Engineer: The target is a TF-B3 domain-containing protein from Saliceae: MEPAMSKVVSNSDTKNKRLEFPTESLPAFPIAEGQNSMEFVAFDRVQKPWNFKVSVRNEGRYLKPWLSGEWTDYVHYKGLRKGDKVIITTDDEENGNKRYHIRAERKHLGFWYCIDQQWL

The starting design is a 67-residue minibinder: NKSKKELYNEVKSIIKEAEKEGAYERIKGVAKPFYKKKGGEFTIEDLKALILILKQLREKYLEEKAQ

The predicted pose of the binder on its target:
Amino acid sequence: MEPAMSKVVSNSDTKNKRLEFPTESLPAFPIAEGQNSMEFVAFDRVQKPWNFKVSVRNEGRYLKPWLSGEWTDYVHYKGLRKGDKVIITTDDEENGNKRYHIRAERKHLGFWYCIDQQWL
Amino acid sequence: NKSKKELYNEVKSIIKEAEKEGAYERIKGVAKPFYKKKGGEFTIEDLKALILILKQLREKYLEEKAQ
């Protein structure tokens, strides 16, 4: 399964109300022509829904897109810190809609593992 | 709040259970380095991370075997 978006968060990402991410990931978050954002729900590993929004600016060719909505709540819930990885994946549903999933991973002693709130 | 000793023993317990389940090959990359160190050489954070890593490797193995 190829991720729709993957980013190792910085210290500022854990403090801001949004997560800037690479423009290369933007195609997974289709924004209708004439709009500058789209909203979606991502489900975590325990099927908890998280409401997110992907936005772009209308000016400047090189501005990064960003993830907002419940980002700050997600950071708090998972206890995200600098160096953690946030991963969003998609599945196609039979009706043509996308289903989004989100997880967080931490690297320790050379191994990545999924993190849950109860361990932070 | 678990003590360092309790966490260390939990790591050993998960390794032993995975061995009984036939999962040693899946977890040996974690288990071998773990046994090369004395318990006092681990932090609480190390032990908590090892528990999560081992549980997730074990769970993945068991899911694959359940077919």
């Amino acid at each position: 399964m190829e991720p729709a978006m993957s980013k190792v968060v910085s210290n500022s990402d854990t403090k801001n109300k949004r997560l800037e991410f690479p423009t290369e990931s933007l195609p997974a978050f289709p924004i209708a022509e004439g709009q500058n954002s789209m909203e979606f729900v991502a489900f975590d590993r325990v099927q908890k829904p998280w409401n997110f929004k992907v936005s772009v600016r209308n000016e400047g060719r090189y501005l990064k897109p960003w993830l907002s909505g419940e980002w700050t709540d997600y950071v708090h819930y998972k206890g995200l810190r600098k160096g953690d990885k946030v991963i969003i994946t998609t599945d196609d549903e039979e009706n043509g809609n996308k289903r989004y999933h989100i997880r967080a991973e931490r690297k320790h002693l050379g191994f990545w593992y999924c993190i849950d709130q109860q361990w932070l | 709040n678990k003590s360092k000793k309790e966490l260390y023993n939990e790591v050993k317990s998960i390794i032993k259970e995975a061995e009984k389940e036939g999962a040693y090959e899946r977890i040996k990359g974690v288990a071998k380095p773990f046994y090369k160190k004395k318990g006092g050489e681990f932090t609480i954070e190390d032990l908590k991370a090892l528990i999560l890593i081992l549980k997730q490797l074990r769970e993945k193995y068991l899911e694959e075997k359940a077919q």

Where do they meet?

Analyst: Mainly at the target's strand residues His108, Phe111, Tyr113 and Cys114 and its loop residue Leu109. The binder's third helix covers this patch, with help from its second. Every structure and binding outcome here is computed, and none is measured.

Engineer: The first mutant changes binder Ala49 to Leu and Leu52 to Ala in the third helix. Both original residues lie against target Tyr113, and Ala49 also meets His108. Is predicted binding gained or reduced?

Analyst: Reduced, sharply, with no reliable bound structure. Shifting bulk along the helix may spoil the fit around Tyr113, though either mutation could be responsible.

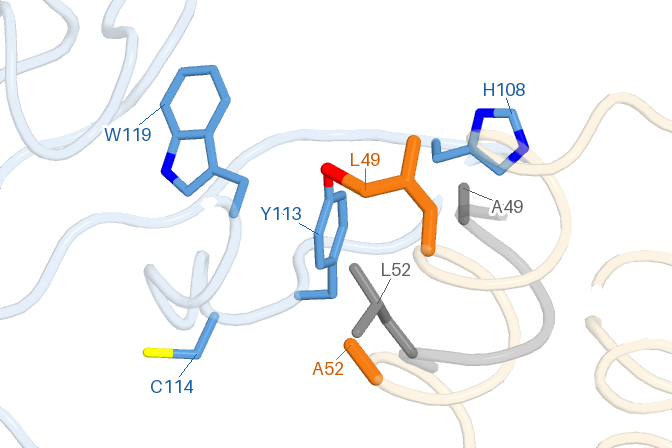
Ala49 to Leu and Leu52 to Ala, with old side chains gray, new ones orange, and target His108, Tyr113, Cys114 and Trp119 blue. Dashes in these pictures mark polar contacts in a single prediction; the text counts only contacts that most of the models share.

Engineer: Next are Glu45 to Met, Ala49 to Gly and Leu50 to Met. Binder Glu45 forms a salt bridge with target Arg81 and, like Ala49, touches His108, while Leu50 meets target Leu109. Is this a predicted improvement or regression?

Analyst: A large regression, and the binder cannot be placed with confidence. Losing the charge pair or putting flexible glycine in a helix could contribute.

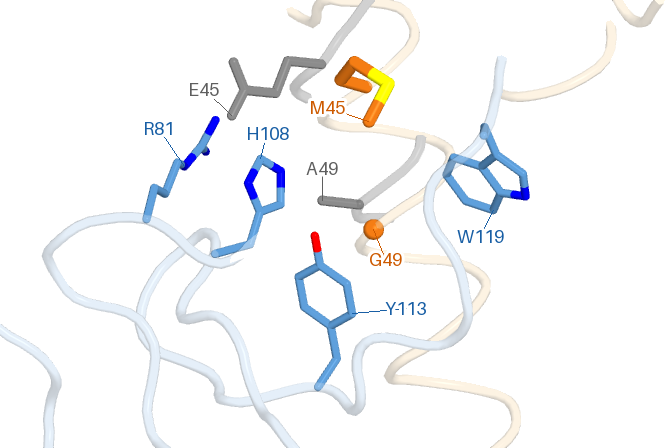
Glu45 to Met and Ala49 to Gly, with target Arg81, His108 and Tyr113.

Engineer: Take Gly29 to Asp and Pro33 to Phe in the second helix, plus Gly40 to Ser in a loop. Only Gly29 reaches the target, grazing Phe111. Where is this mutant predicted to stand?

Analyst: Ahead of the start, so it becomes the working design. Phe33 rests against target Leu109 and Phe111, Asp29 still only grazes, and Ser40 makes no lasting contact. Added hydrophobic cover and removal of a helix proline plausibly help, although Glu45's salt bridge disappears.

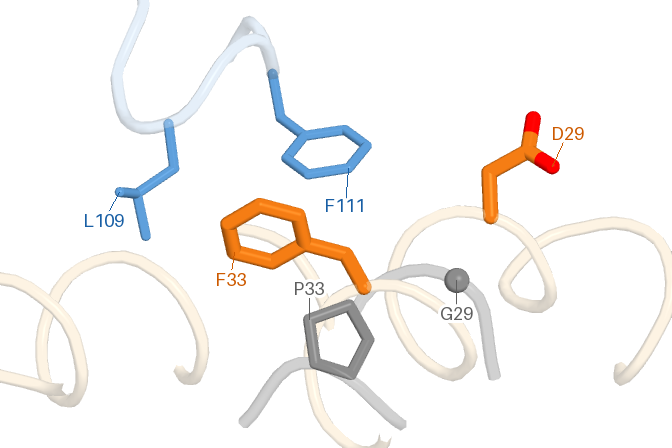
Pro33 to Phe and Gly29 to Asp, with target Leu109 and Phe111.

Engineer: Now Phe33 to Val alters that cover, alongside Gln56 to Leu. Third-helix Gln56 touches target Tyr113 and Cys114 and hydrogen-bonds to the latter's backbone. Is modelled binding gained or reduced?

Analyst: Reduced. Val33 reaches only Phe111, and Leu56 keeps the packing but cannot form the hydrogen bond. These losses apparently outweigh closer Asp29 packing and a new salt bridge from binder Glu59 to target Arg45.

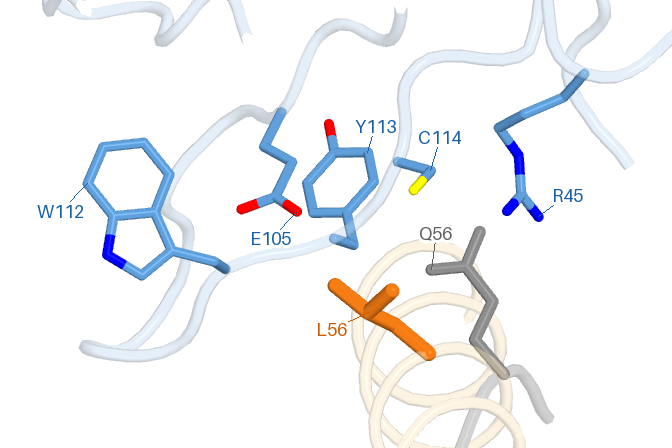
Gln56 to Leu, with target Arg45, Tyr113 and Cys114.

Engineer: Binder Val30 leans on target Phe111, while Asp46 hydrogen-bonds to target His108 and touches Leu109. Do Val30 to Thr and Asp46 to Arg give a computed improvement or regression?

Analyst: A severe regression, without a dependable complex. Threonine adds polarity at a hydrophobic contact, and arginine replaces a short hydrogen-bond acceptor with a long cation. Either might disrupt the fit.

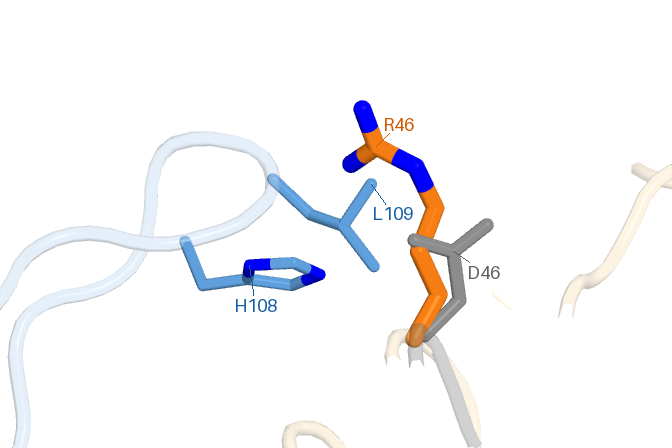
Asp46 to Arg, laid onto the earlier design's pose beside target His108 and Leu109.

Engineer: Binder Asp29 brushes target Phe111, and Leu52 lies on Tyr113. Where do the predictions put Asp29 to Val with Leu52 to Ser?

Analyst: Level with the working design, which stays. Val29 packs against Phe111, Ser52 still meets Tyr113, and Glu45's salt bridge returns. Gains may offset the smaller side chain at 52, or both positions may be tolerant.

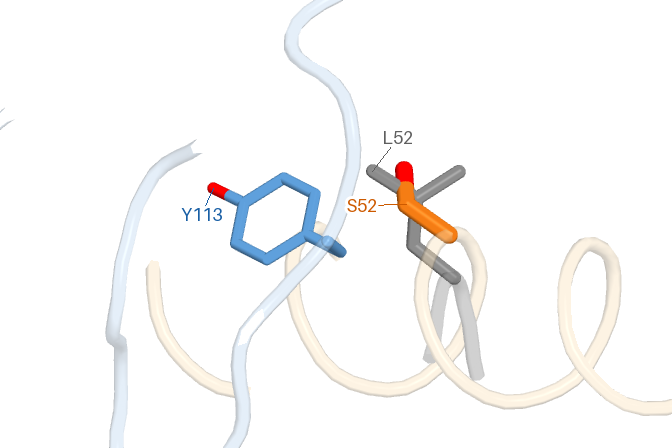
Leu52 to Ser, beside target Tyr113.

Engineer: Consider Phe33 to Arg, Ala49 to Met and Ile53 to Leu. On the target, Phe33 covers Leu109 and Phe111, Ala49 meets His108, and Ile53 spans Phe111 and Tyr113. Is expected binding gained or reduced?

Analyst: Greatly reduced, and no trustworthy arrangement emerges. A charge over the hydrophobic patch or reshaped third-helix packing could explain it.

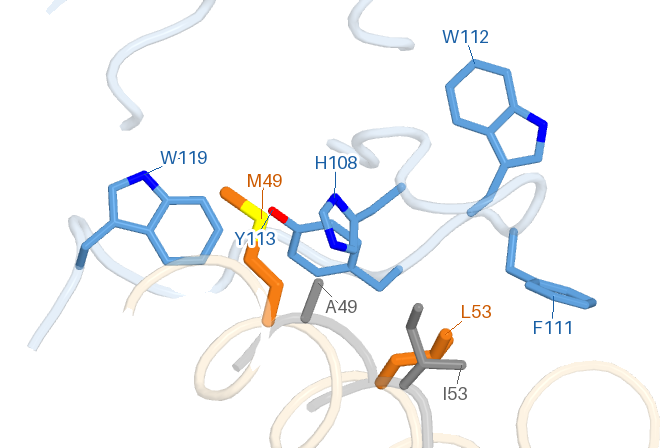
Ile53 to Leu and Ala49 to Met, with target His108, Phe111 and Tyr113.

Engineer: Lys48 to Arg and Leu57 to Arg change third-helix residues without lasting target contacts. Improvement or regression in the predictions?

Analyst: An improvement, and both join the working design. Arg57 just brushes target Phe111 and Arg48 stays off the interface, so the contacts do not explain the gain.

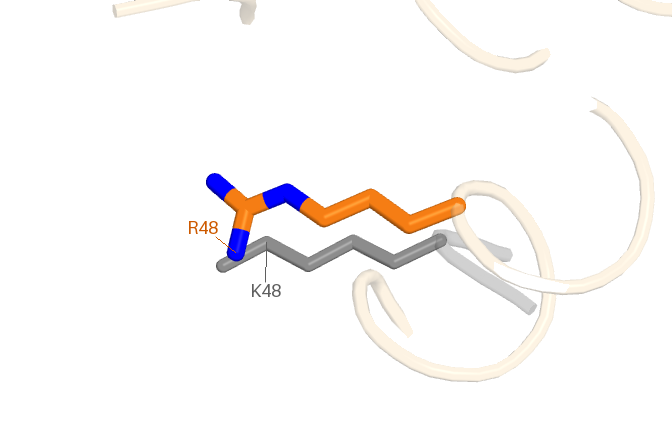
Lys48 to Arg, with no target residue near enough to draw.

Engineer: Next come Phe33 to Asn, Glu45 to Ala and Leu52 to Asn. Phe33 covers target Leu109 and Phe111, Glu45 grazes His108, and Leu52 meets Tyr113. Where does modelled binding stand?

Analyst: Far behind the working design. Asn33 loses Leu109, Asn52 hardly reaches Tyr113, and Ala45 still grazes His108. Together, the polar amides probably cover these hydrophobic side chains poorly, and asparagine also tends to weaken helices.

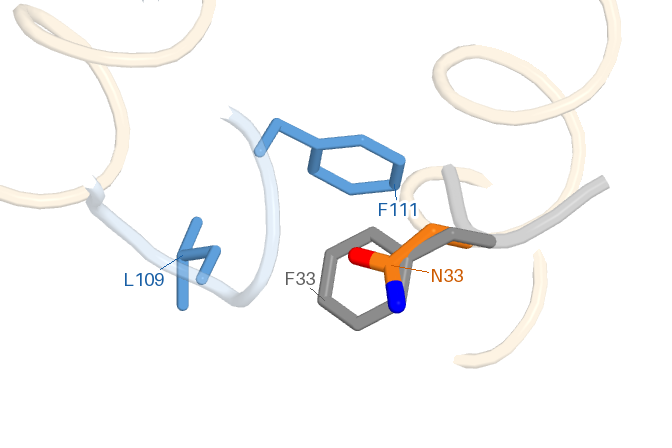
Phe33 to Asn, with target Leu109 and Phe111.

Engineer: Binder Asp29 now rests on target Phe111 alongside Phe33, while Leu62 is off the interface. Is predicted binding gained or reduced with Asp29 to Gly, Phe33 to Val and Leu62 to Phe?

Analyst: Neither; it is about unchanged, and none is kept. Gly29 only skims Phe111, Val33 holds it but loses Leu109, and Phe62 adds no contact. Binder Arg57 settles against Phe111, perhaps compensating.

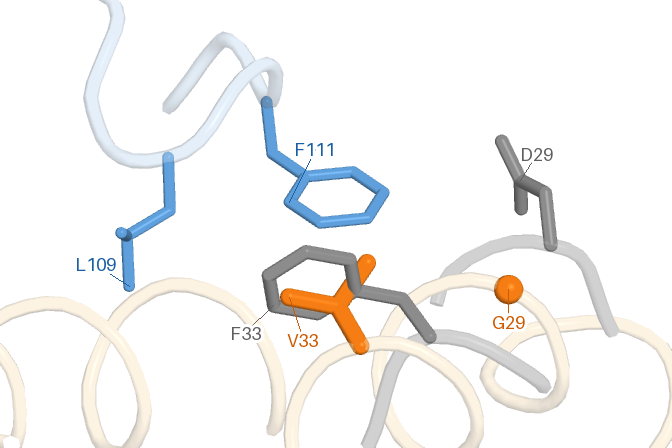
Phe33 to Val and Asp29 to Gly, with target Leu109 and Phe111.

Engineer: What about Ala49 to Lys, Ile53 to Val and Gln56 to Val? The original residues cover target His108, Phe111 and Tyr113 and bond to Cys114's backbone. A computed improvement or regression?

Analyst: A large regression. Lys49 reaches His108 and Tyr113, but Val53 loses Phe111, Val56 merely grazes target Arg45, and binder Leu50 leaves Leu109. The shorter side chains likely sacrifice both packing and the backbone bond.

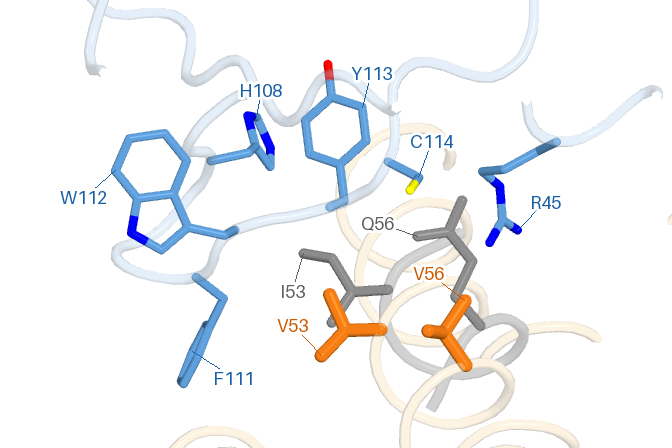
Ile53 to Val and Gln56 to Val, with target Arg45, Phe111, Tyr113 and Cys114.

Engineer: With Phe33 on target Leu109 and Phe111, and Arg57 brushing the latter, where are Phe33 to Tyr and Arg57 to Thr predicted to land?

Analyst: Behind the working design. Tyr33 keeps the same partners, while Thr57 loses touch. The cost could come from the added hydroxyl or the missing arginine.

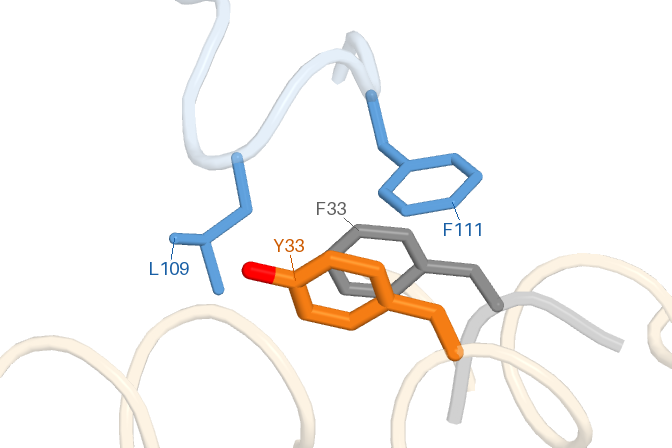
Phe33 to Tyr, with target Leu109 and Phe111.

Engineer: Now Phe33 to Val, over that same target pair, comes with Ala49 to Ile, where alanine meets target His108. Is modelled binding gained or reduced?

Analyst: Gained, and both enter the working design. Ile49 spans His108 and Tyr113, while Val33 retains only Phe111. Fuller packing at 49 seems the likelier cause, since earlier Val33 mutants show no gain.

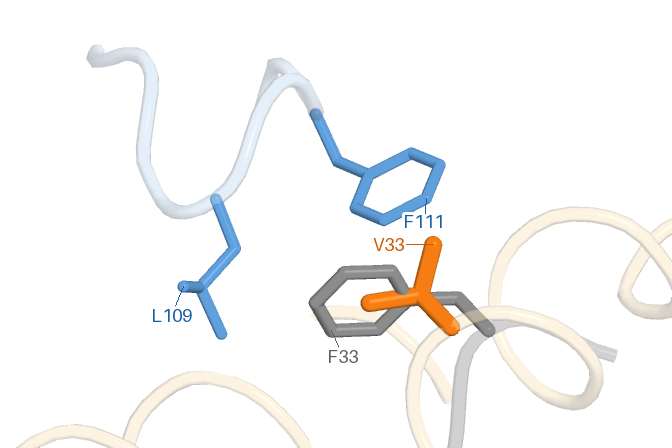
Phe33 to Val, with target Leu109 and Phe111.

Engineer: Take Val33 to Phe, Gln56 to Val and Arg57 to Tyr. Val33 touches target Phe111, Arg57 skims it, and Gln56 bonds to Cys114. An expected improvement or regression?

Analyst: A steep regression, with no credible bound structure. Every mutant replacing Gln56 falls back, which suggests its backbone bond matters, though none changes it alone.

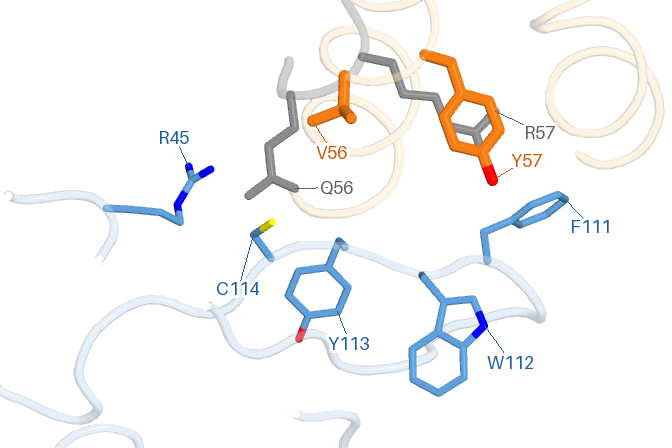
Gln56 to Val and Arg57 to Tyr, with target Phe111, Tyr113 and Cys114.

Engineer: Binder Leu50 sits against target Leu109, and Arg57 skims Phe111. Where do the predictions place Leu50 to Tyr with Arg57 to Glu?

Analyst: Far behind the working design. Tyr50 still meets Leu109, but binder Asp46 no longer does, and Glu57 has no lasting contact. Crowding by the ring or the charge reversal may be responsible.

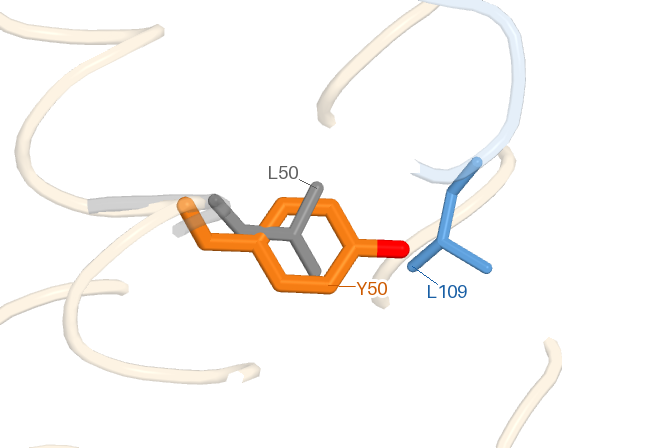
Leu50 to Tyr, beside target Leu109.

Engineer: Val33 touches target Phe111, and the binder's loop residue Glu41 has no steady partner. Is computed binding gained or reduced with Val33 to Phe and Glu41 to Asp?

Analyst: Neither, so the working design stays. Phe33 regains target Leu109 without evident benefit, and Asp41 remains uninvolved. That supports Ile49 as the source of the earlier gain.

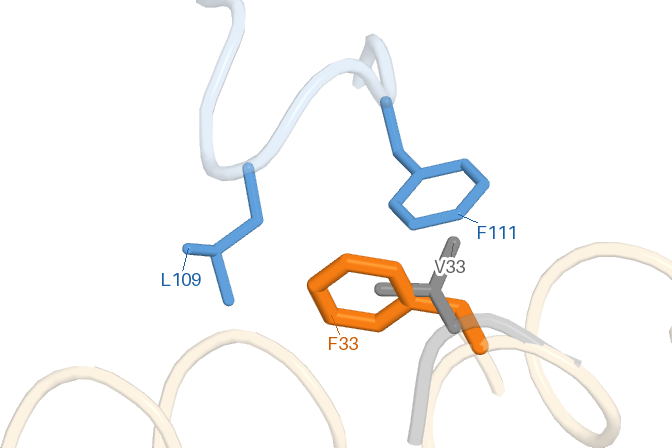
Val33 to Phe, with target Leu109 and Phe111.

Engineer: Consider Val11 to Met in the first helix, with Leu52 to Gln and Lys60 to Glu. Only Leu52 contacts the target, at Tyr113. A predicted improvement or regression?

Analyst: A regression. Yet Gln52 keeps Tyr113 and hydrogen-bonds to target Asp116 and the Cys114 backbone, while binder Leu50 gains Phe111. These contacts do not explain the decline; burying polar groups or altering the binder elsewhere might.

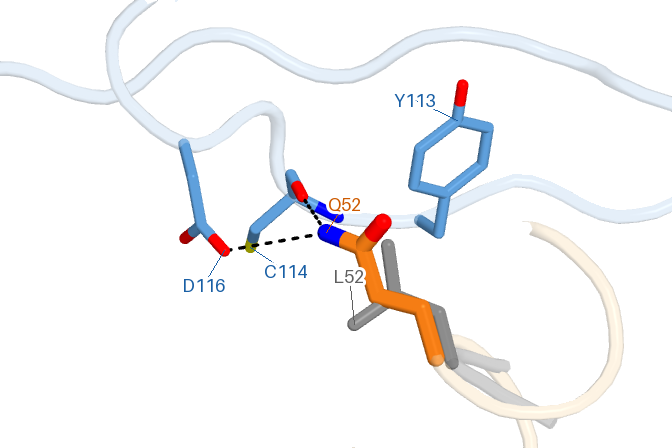
Leu52 to Gln, with target Tyr113, Cys114 and Asp116.

Engineer: Which design is best overall?

Analyst: The one carrying Gly29 to Asp, Pro33 to Val, Gly40 to Ser, Lys48 to Arg, Ala49 to Ile and Leu57 to Arg. Its modelled interface is confident, and it is predicted to bind far better than the start: NKSKKELYNEVKSIIKEAEKEGAYERIKDVAKVFYKKKGSEFTIEDLRILILILKQRREKYLEEKAQ

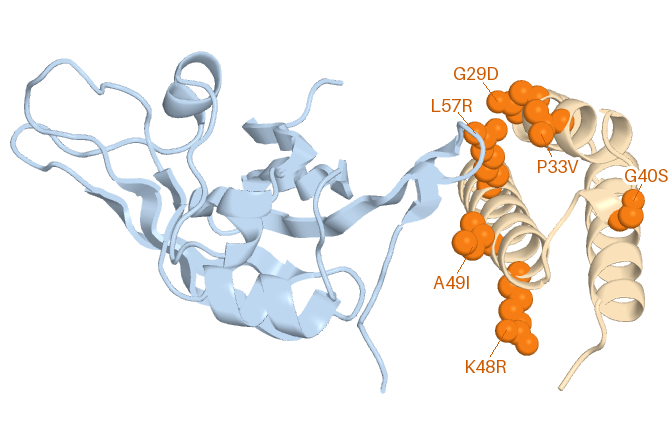
The final complex, with target pale blue, binder pale orange, and side chains differing from the start as orange spheres.

Engineer: What does this target want from a binder?

Analyst: The predictions favor a hydrophobic center flanked by hydrogen bonds. Binder Val30 and valine or phenylalanine at 33 cover target Phe111, Ile49 spans His108 and Tyr113, Leu50 meets Leu109, and Ile53 bridges Phe111 and Tyr113. Leu52 adds cover on Tyr113, though serine appears tolerable. At either end, Asp46 bonds to target His108 and Gln56 to the Cys114 backbone. Arginines at binder positions 48 and 57 are favored as a pair, for unclear reasons.

The predictions disfavor mutants that remove those bonds, put polar residues at 30 or 33, or replace Leu50, Ile53 or Arg57. Because the mutations come in groups, each single-position preference remains an inference.